# Substitutions in a minibinder against a cyclic-phosphate processing Receiver domain

Target sequence: MAIRKKIVLREGKLYIWLDDRWNDEASTDRRPPEGWMPVADFSELKSLVKRAMKKGVLLGGLSFDNDLGDGKKEGKDCAEWIVQNYPEWFLGDEILKVHSDNSSARPLIEGHFNDVIDERKHNLMVEMKKMKQSGETLGY

Starting binder sequence: SNERRPAEEVARENRPLAVALYKRHGLNESDARDLADEFKRSLLEAAATGSGRQGARFKAAGGRVSDDEFIEAAASFVLRNSRLIERLKAAQ

Computed backbone of the complex, before any changes:
């Protein structure tokens, strides 16, 4: 039987800090802010997210680094995975940040986060425009 | 047309659209009307005070919004209130 980390919530929401050096004694600037749950890699992220979704936990924020160590999926791959598999988790009021020094990876991670919010908002706007222009007939 | 008009006018004219949207998301007539009125109040406050990103734009435009801007604000409001909408549906 595995002992799993308890999900820690801040004001009823989950805040995730993705950083392979979050527990490194020499990297005090890499530690999560108070109330943010650290995960070190893609495997830990997947486990935490799947448990949170099963429990109906709301997302409060994500803050991703990109470089997660040799041979590991990067933060940009993690961002892609979460928005592709759990787009409904993104409600538009979350804190979505990148804390990477990697100037080429930052826009990719930010892009995934912005795109999922924009797509959900866009779909609603298209629906509303259709409703305004012609009213929807209940078809069979 | 996408012409900006006073936010109260645009919200009044488009209130049936907001009510219809909430009913389509599963709310009964009463709750859909209440939520549409809460959205209207939130939009007018943002336009008057400049609160939030959209509010700053609306206040800079003299408290005026276009139909497209109303629709964008309404979509954002649905996303921000998805949990409330699910709770209201469950109570029906």
């Amino acid at each position: 039987m595995a002992i799993r980390k308890k999900i820690v919530l801040r004001e009823g929401k989950l805040y995730i800090w993705l950083d392979d050096r979050w527990n490194d004694e020499a990297s005090t600037d890499r530690r999560p802010p108070e109330g943010w749950m650290p995960v070190a890699d893609f495997s830990e992220l997947k486990s935490l997210v799947k448990r949170a979704m099963k429990k109906g936990v709301l997302l409060g924020g994500l803050s991703f680094d990109n470089d997660l160590g040799d041979g590991k999926k990067e933060g940009k791959d993690c961002a892609e995975w979460i928005v592709q598999n759990y787009p409904e988790w993104f409600l538009g009021d979350e804190i979505l940040k990148v804390h990477s020094d990697n100037s080429s990876a930052r826009p990719l991670i930010e892009g995934h986060f912005n795109d999922v919010i924009d797509e959900r908002k866009h779909n609603l706007m298209v629906e509303m425009k259709k409703m305004k222009q012609s009213g929807e007939t209940l078809g069979y | 047309s996408n012409e900006r008009r006073p936010a109260e006018e645009v919200a009044r004219e488009n209130r049936p659209l907001a009510v219809a949207l909430y009913k389509r998301h599963g709310l009964n007539e009463s709750d859909a009307r209440d939520l549409a009125d809460e959205f209207k109040r939130s939009l007018l406050e943002a336009a008057a005070t400049g609160s939030g990103r959209q509010g700053a734009r609306f206040k800079a435009a003299g408290g005026r919004v276009s139909d497209d801007e109303f629709i964008e604000a309404a979509a954002s409001f649905v996303l921000r209130n998805s949990r409330l909408i699910e709770r209201l549906k469950a109570a029906q």

The target is a cyclic-phosphate processing Receiver domain-containing protein from the Microgenomates group. The site centres on a target helix where nonpolar Leu124, Met125, Met128 and Met131 lie among charged Lys121, Glu127, Lys129 and Lys132. The 92-residue binder meets it with helices 1 and 4, and helix 4 also reaches target Leu58 in a loop.

All structures and binding effects here come from computation, not measurement. Each candidate is compared with its parent, the best design up to that point. Residues belong to the binder unless marked as the target's.

## Phe70→Leu

Phe70→Leu, in helix 4, leaves predicted affinity about the same. The phenylalanine only grazes target Met128, and the smaller leucine makes no consistent contact, so the ring probably adds little to the interface. The starting design remains the parent.

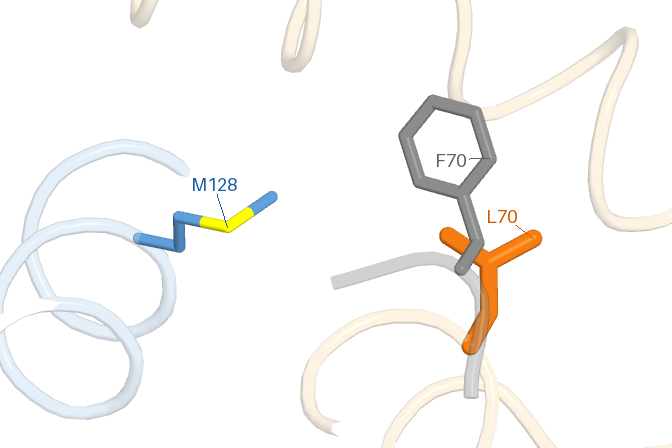
Phe70→Leu beside target Met128, with the old side chain in gray, the new one in orange and the target in blue. Dashes in these pictures mark polar contacts in a single prediction; the text follows the consensus of the predictions, so the two can differ.

## Arg24→Leu

The predicted effect of Arg24→Leu, in helix 1, is neutral. Arginine lies against target Glu127 and Met131 and forms salt bridges with target Glu127 and Glu136, while leucine only brushes the methionine. The bridges appear dispensable, perhaps because water competes well for these charges. Arg24 stays.

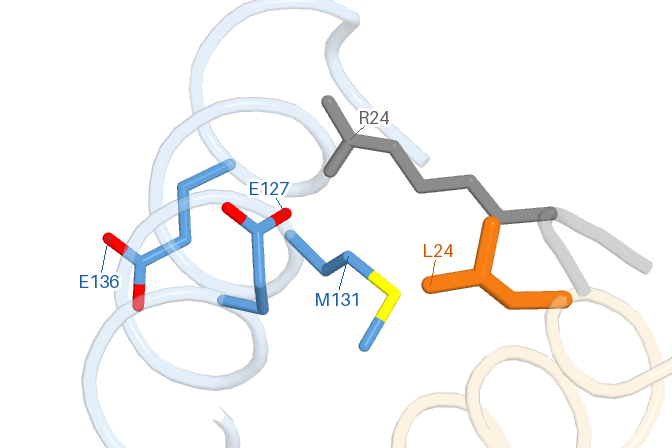
Arg24→Leu with target Glu127, Met131 and Glu136.

## Glu72→Asp + Leu79→Val

Shortening two helix 4 side chains with Glu72→Asp + Leu79→Val gives a comparable predicted binder. Asp72 preserves the salt bridge to target Lys121 and the contact with target Met125. Leu79 reaches target Arg120, Lys121 and Leu124, but valine reaches only the lysine. A new hydrogen bond from Ser76 to that lysine may help compensate. The parent is unchanged.

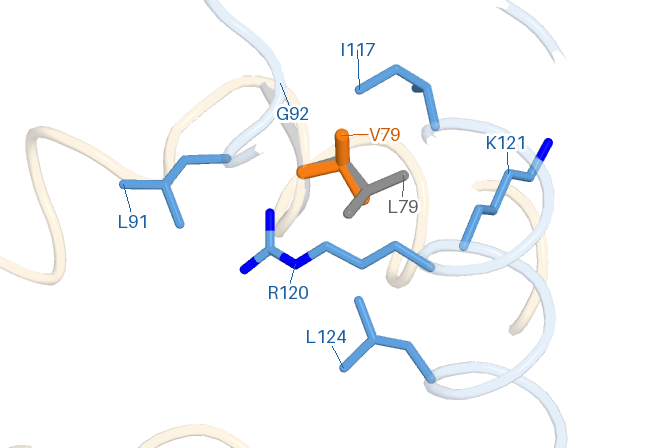
Leu79→Val, with the old binder overlaid on the new pose, near target Arg120, Lys121 and Leu124.

## Phe70→Tyr

Phe70→Tyr is expected neither to enhance nor to reduce affinity. Despite its added hydroxyl, the ring still only skims target Met128, which again suggests a peripheral position. Phe70 is retained.

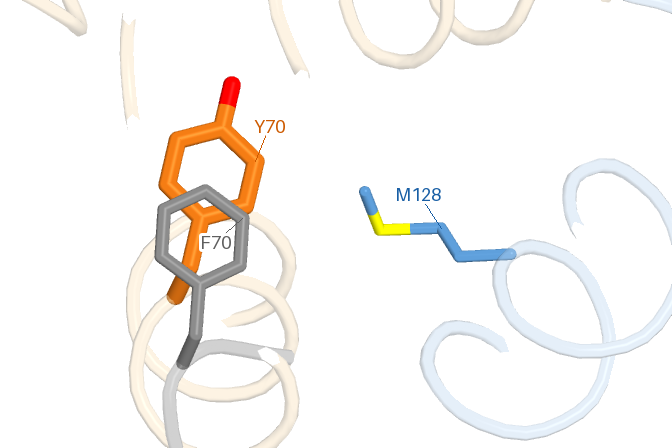
Phe70→Tyr next to target Met128.

## Ser76→Asp + Val78→Thr

With Ser76→Asp + Val78→Thr, both in helix 4, the candidate is a better predicted binder and becomes the parent. Asp76, like serine, makes only glancing contact with target Lys121, though it brings a complementary charge. Thr78 has roughly valine's shape, with a hydroxyl replacing one methyl, and still rests on target Leu124.

Elsewhere, Leu21 and His25 engage target Glu127, Ile71 reaches target Lys129, and Leu79 leaves target Leu124. The same gains accompany the neutral Phe70→Leu, so the contacts do not readily explain the improvement, and this candidate cannot separate the two substitutions.

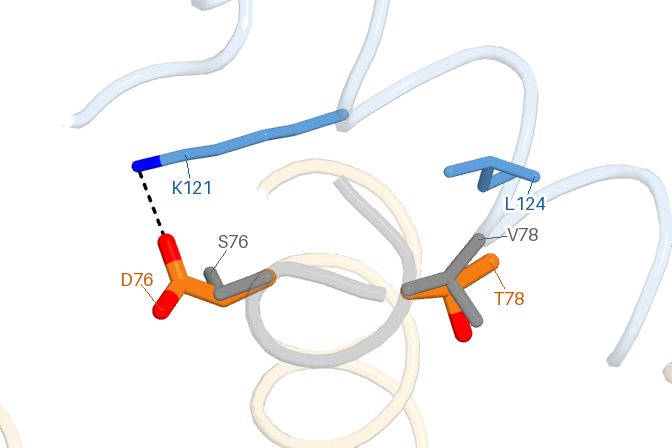
Ser76→Asp + Val78→Thr with target Lys121 and Leu124.

## Glu13→Met + Leu21→Asn

Predicted affinity holds steady with Glu13→Met + Leu21→Asn in helix 1. Position 13 has no lasting target contact in either form. Leu21 spans target Glu127, Met128 and Met131, whereas polar asparagine keeps only target Met128, and His25 loses its hydrogen bond to target Glu127. Pro16, Ala20 and Lys23 meet target Tyr140, possibly offsetting those losses. Neither substitution is kept.

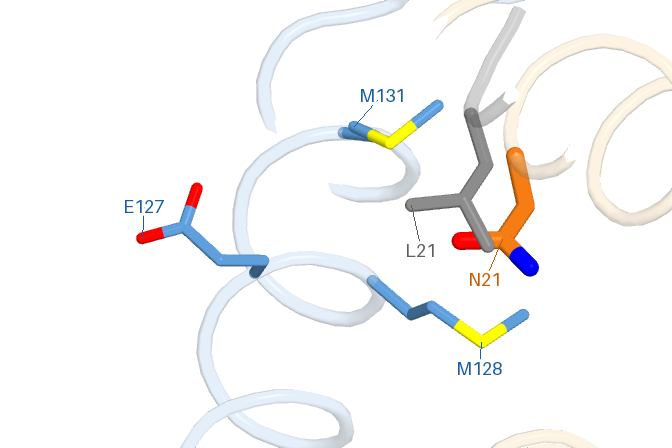
Leu21→Asn facing target Glu127, Met128 and Met131.

## Glu13→Gln + Asp67→Asn

Glu13→Gln + Asp67→Asn turns two acids into amides with no appreciable predicted effect. Gln13 stays off the interface. In helix 4, Asn67 gives up aspartate's salt bridge to target Lys132 and hardly touches it, so this ion pair also seems optional. The parent stands.

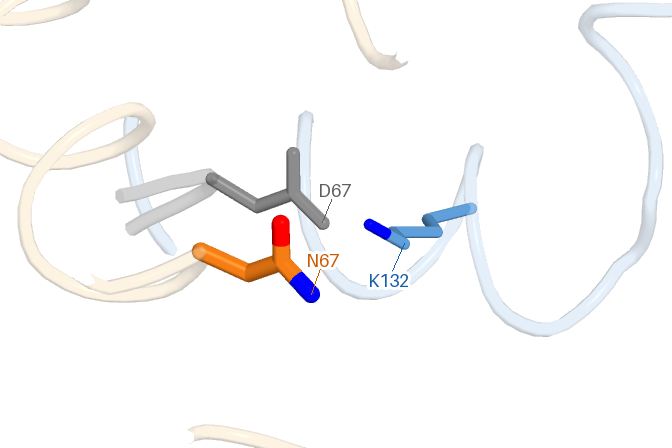
Asp67→Asn beside target Lys132.

## Ala74→Leu

Ala74→Leu, in helix 4, is predicted to leave the complex about as stable as before. Both side chains sit against target Met128, and the larger one finds no additional partner. Methionine's flexibility may accommodate the bulk without rewarding it. Ala74 remains.

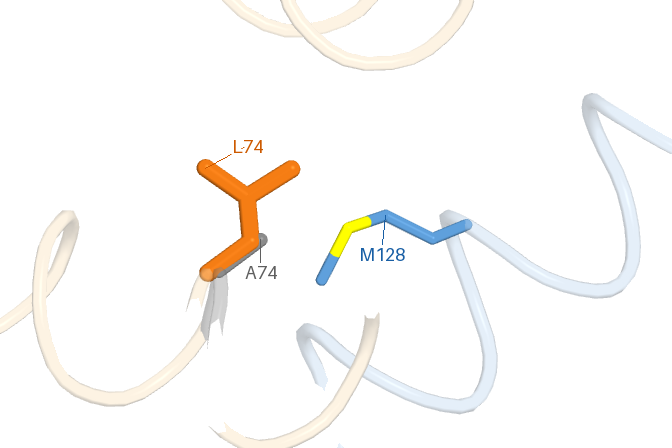
Ala74→Leu with target Met128.

## Ile71→Phe + Glu72→Leu

The candidate with Ile71→Phe + Glu72→Leu is about as good a predicted binder as its parent. Phe71 retains isoleucine's contacts with target Met125, Met128 and Lys129 and extends to target Lys132. Leu72 touches target Met125, as the glutamate does. More nonpolar surface on this stretch of helix 4 apparently adds little, and the pair is dropped.

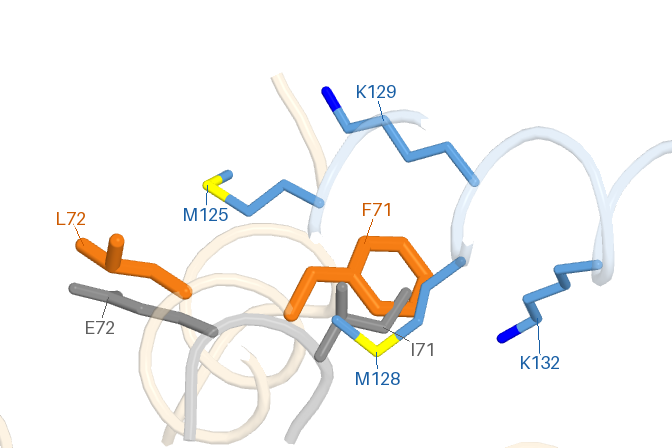
Ile71→Phe + Glu72→Leu along target Met125, Met128, Lys129 and Lys132.

## Glu38→Asp + Asp76→Ser

Glu38→Asp + Asp76→Ser makes little difference to predicted affinity. Position 38, in helix 2, has no regular target partner with either acid, and position 76 stays at the fringe of target Lys121. Because serine returns at no evident cost, Thr78 is the likelier source of the earlier gain, although the accompanying change at 38 makes this an inference. The parent keeps Glu38 and Asp76.

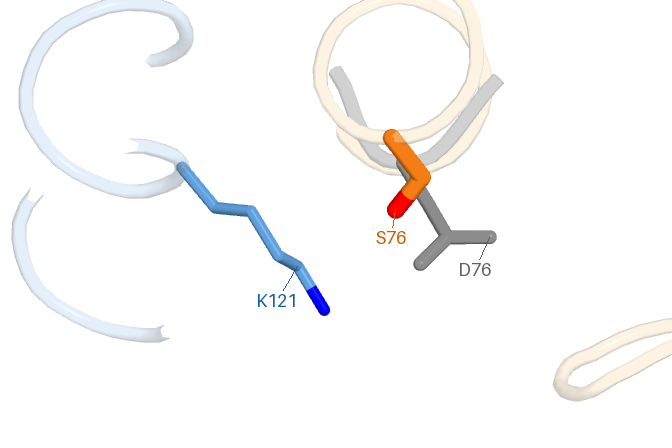
Asp76→Ser near target Lys121.

## His25→Asn + Leu79→Gln

His25→Asn + Leu79→Gln is predicted to destabilize the complex and is discarded. In helix 1, histidine touches and hydrogen-bonds to target Glu127, while asparagine loses both interactions. In helix 4, Leu79 lies against target Leu91 and Arg120, whereas glutamine touches target Lys121 and hydrogen-bonds to the backbone of target Ile117.

A polar amide may be a poor replacement for leucine beside a nonpolar loop residue. The His25 hydrogen bond also disappears in the neutral Glu13→Met + Leu21→Asn, which points toward position 79, but either substitution could contribute.

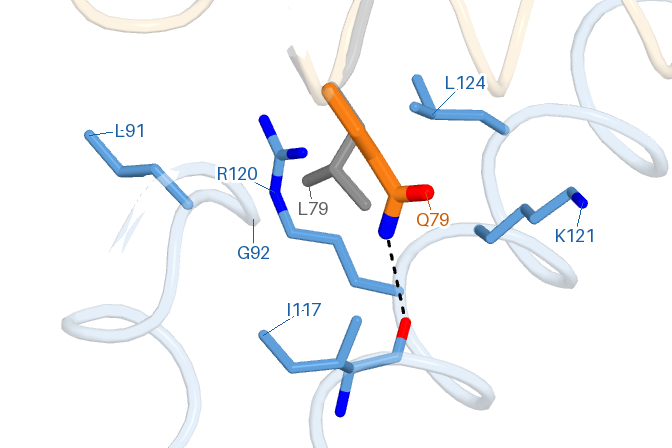
Leu79→Gln, with the old binder overlaid on the new pose, among target Leu91, Ile117, Arg120 and Lys121.

## Glu13→Ala + Ala75→Leu

Predicted affinity is far lower with Glu13→Ala + Ala75→Leu, so the parent is retained. Ala75, in helix 4, sits directly against target Leu124. The candidate cannot be placed reliably on the target, leaving its contacts unknown. Since position 13 makes no stable contact and accepts methionine and glutamine in other candidates, the likely cause is that leucine at 75 crowds the two helices apart.

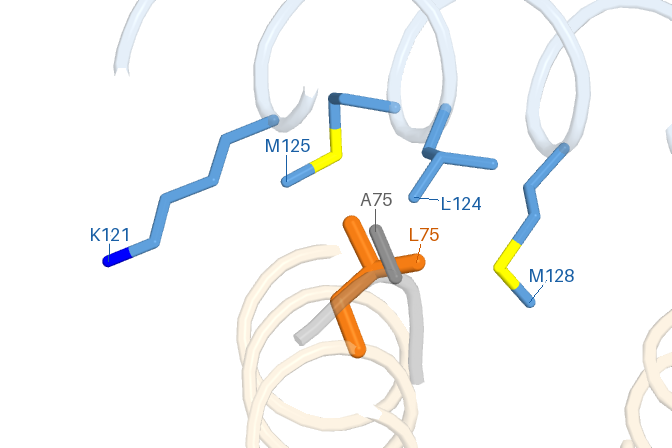
Ala75→Leu with target Lys121, Leu124, Met125 and Met128.

## Leu17→Thr + Ala20→Ser

Making helix 1 more polar through Leu17→Thr + Ala20→Ser has a neutral predicted effect. Thr17 keeps leucine's contacts with target Met128 and Lys132 but loses target Met131. Ala20 lightly touches target Met131 and Thr137, and serine only the former. Arg24 also loses both salt bridges, further evidence that they are dispensable. The pair is not carried forward.

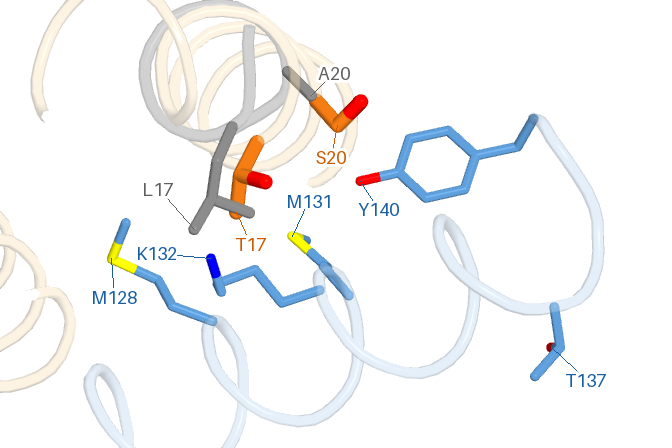
Leu17→Thr + Ala20→Ser near target Met128, Met131, Lys132 and Thr137.

## Arg83→Pro

Arg83→Pro, in helix 4, is expected to enhance affinity greatly, and this candidate becomes the parent. Both residues contact target Leu58 and Leu91. The only new contact, between Pro16 and target Tyr140, also occurs in neutral candidates, so the contacts alone do not account for the gain.

Proline's compact nonpolar ring may suit the two leucines better than a long, charged arginine does. It also restricts the backbone, which could hold this part of the binder in a favorable shape.

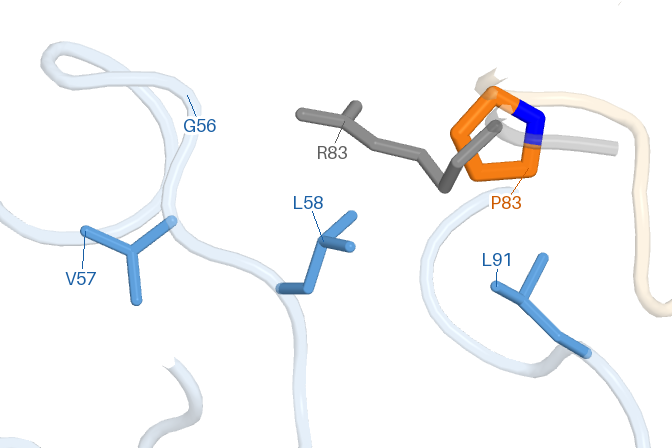
Arg83→Pro with target Gly56, Val57, Leu58 and Leu91.

## Ala48→Arg

Ala48→Arg leaves predicted affinity level with the new parent's. Neither residue at this helix 2 position engages the target consistently, so the added charge presumably has no partner there. Ala48 stays.

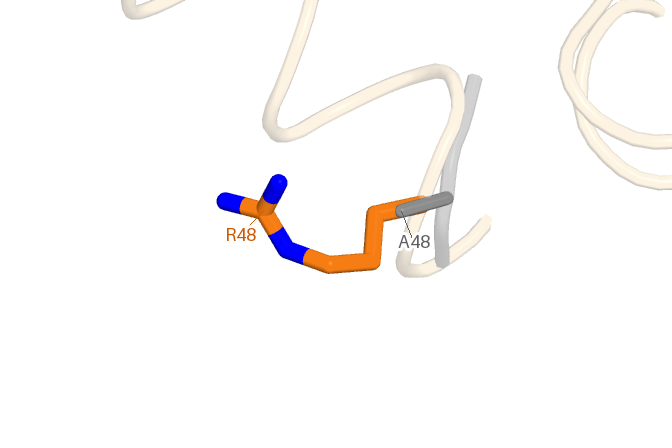
Ala48→Arg, with no target residue near enough to show.

## Glu38→Asp + Ala48→Arg

Combining Glu38→Asp + Ala48→Arg yields an equivalent predicted binder. Both helix 2 positions lie off the interface before and after, which probably explains the lack of effect. Neither substitution is adopted.

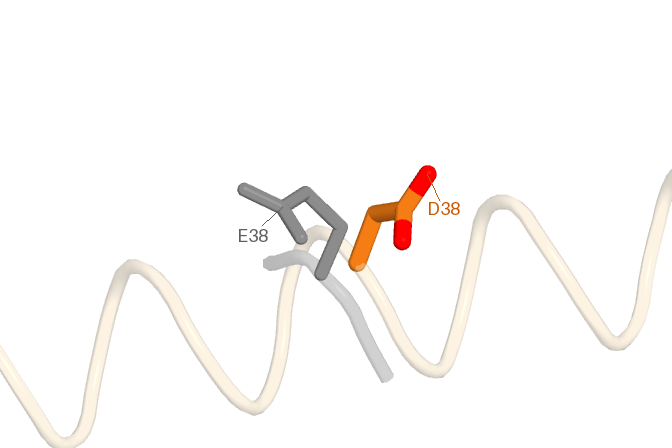
Glu38→Asp, with no target residue within drawing range.

## The best design: Ser76→Asp + Val78→Thr + Arg83→Pro

Final binder sequence: SNERRPAEEVARENRPLAVALYKRHGLNESDARDLADEFKRSLLEAAATGSGRQGARFKAAGGRVSDDEFIEAAADFTLRNSPLIERLKAAQ

This design is a far better predicted binder than the starting one, and its interface is modelled with confidence.

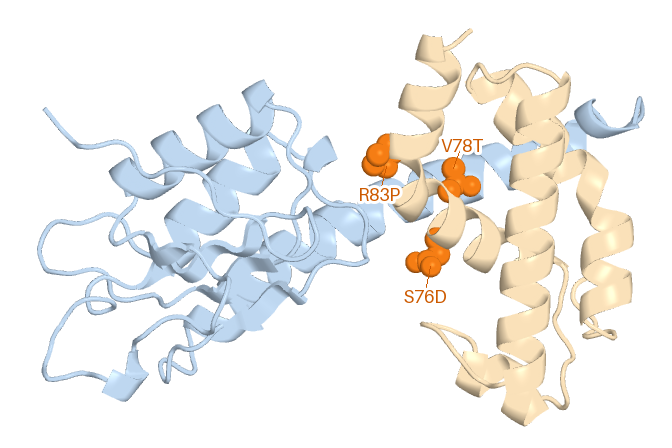
The final complex, with the target in pale blue, the binder in pale orange and the side chains of Asp76, Thr78 and Pro83 as orange spheres.

## What this target wants from a binder

The predictions favor a largely nonpolar interface. Leu17 and Leu21 cover target Met128 and Met131, Ile71 and Ala74 meet target Met128 from helix 4, and Ala75 and Thr78 rest on target Leu124. Threonine appears preferable to valine at 78. Toward the target's loops, the clearest preference is for proline over arginine at 83, against target Leu58 and Leu91, with a nonpolar residue at 79 alongside.

The salt bridges from Arg24 and Asp67 seem optional, and helix 1 tolerates some polar replacements. Extra bulk at 71 or 74 and the substitutions tried at 38, 48 and 70 bring no predicted benefit. The predictions favor keeping position 75 small and avoiding a polar residue at 79 together with the loss of His25, though both cautions rest on paired substitutions.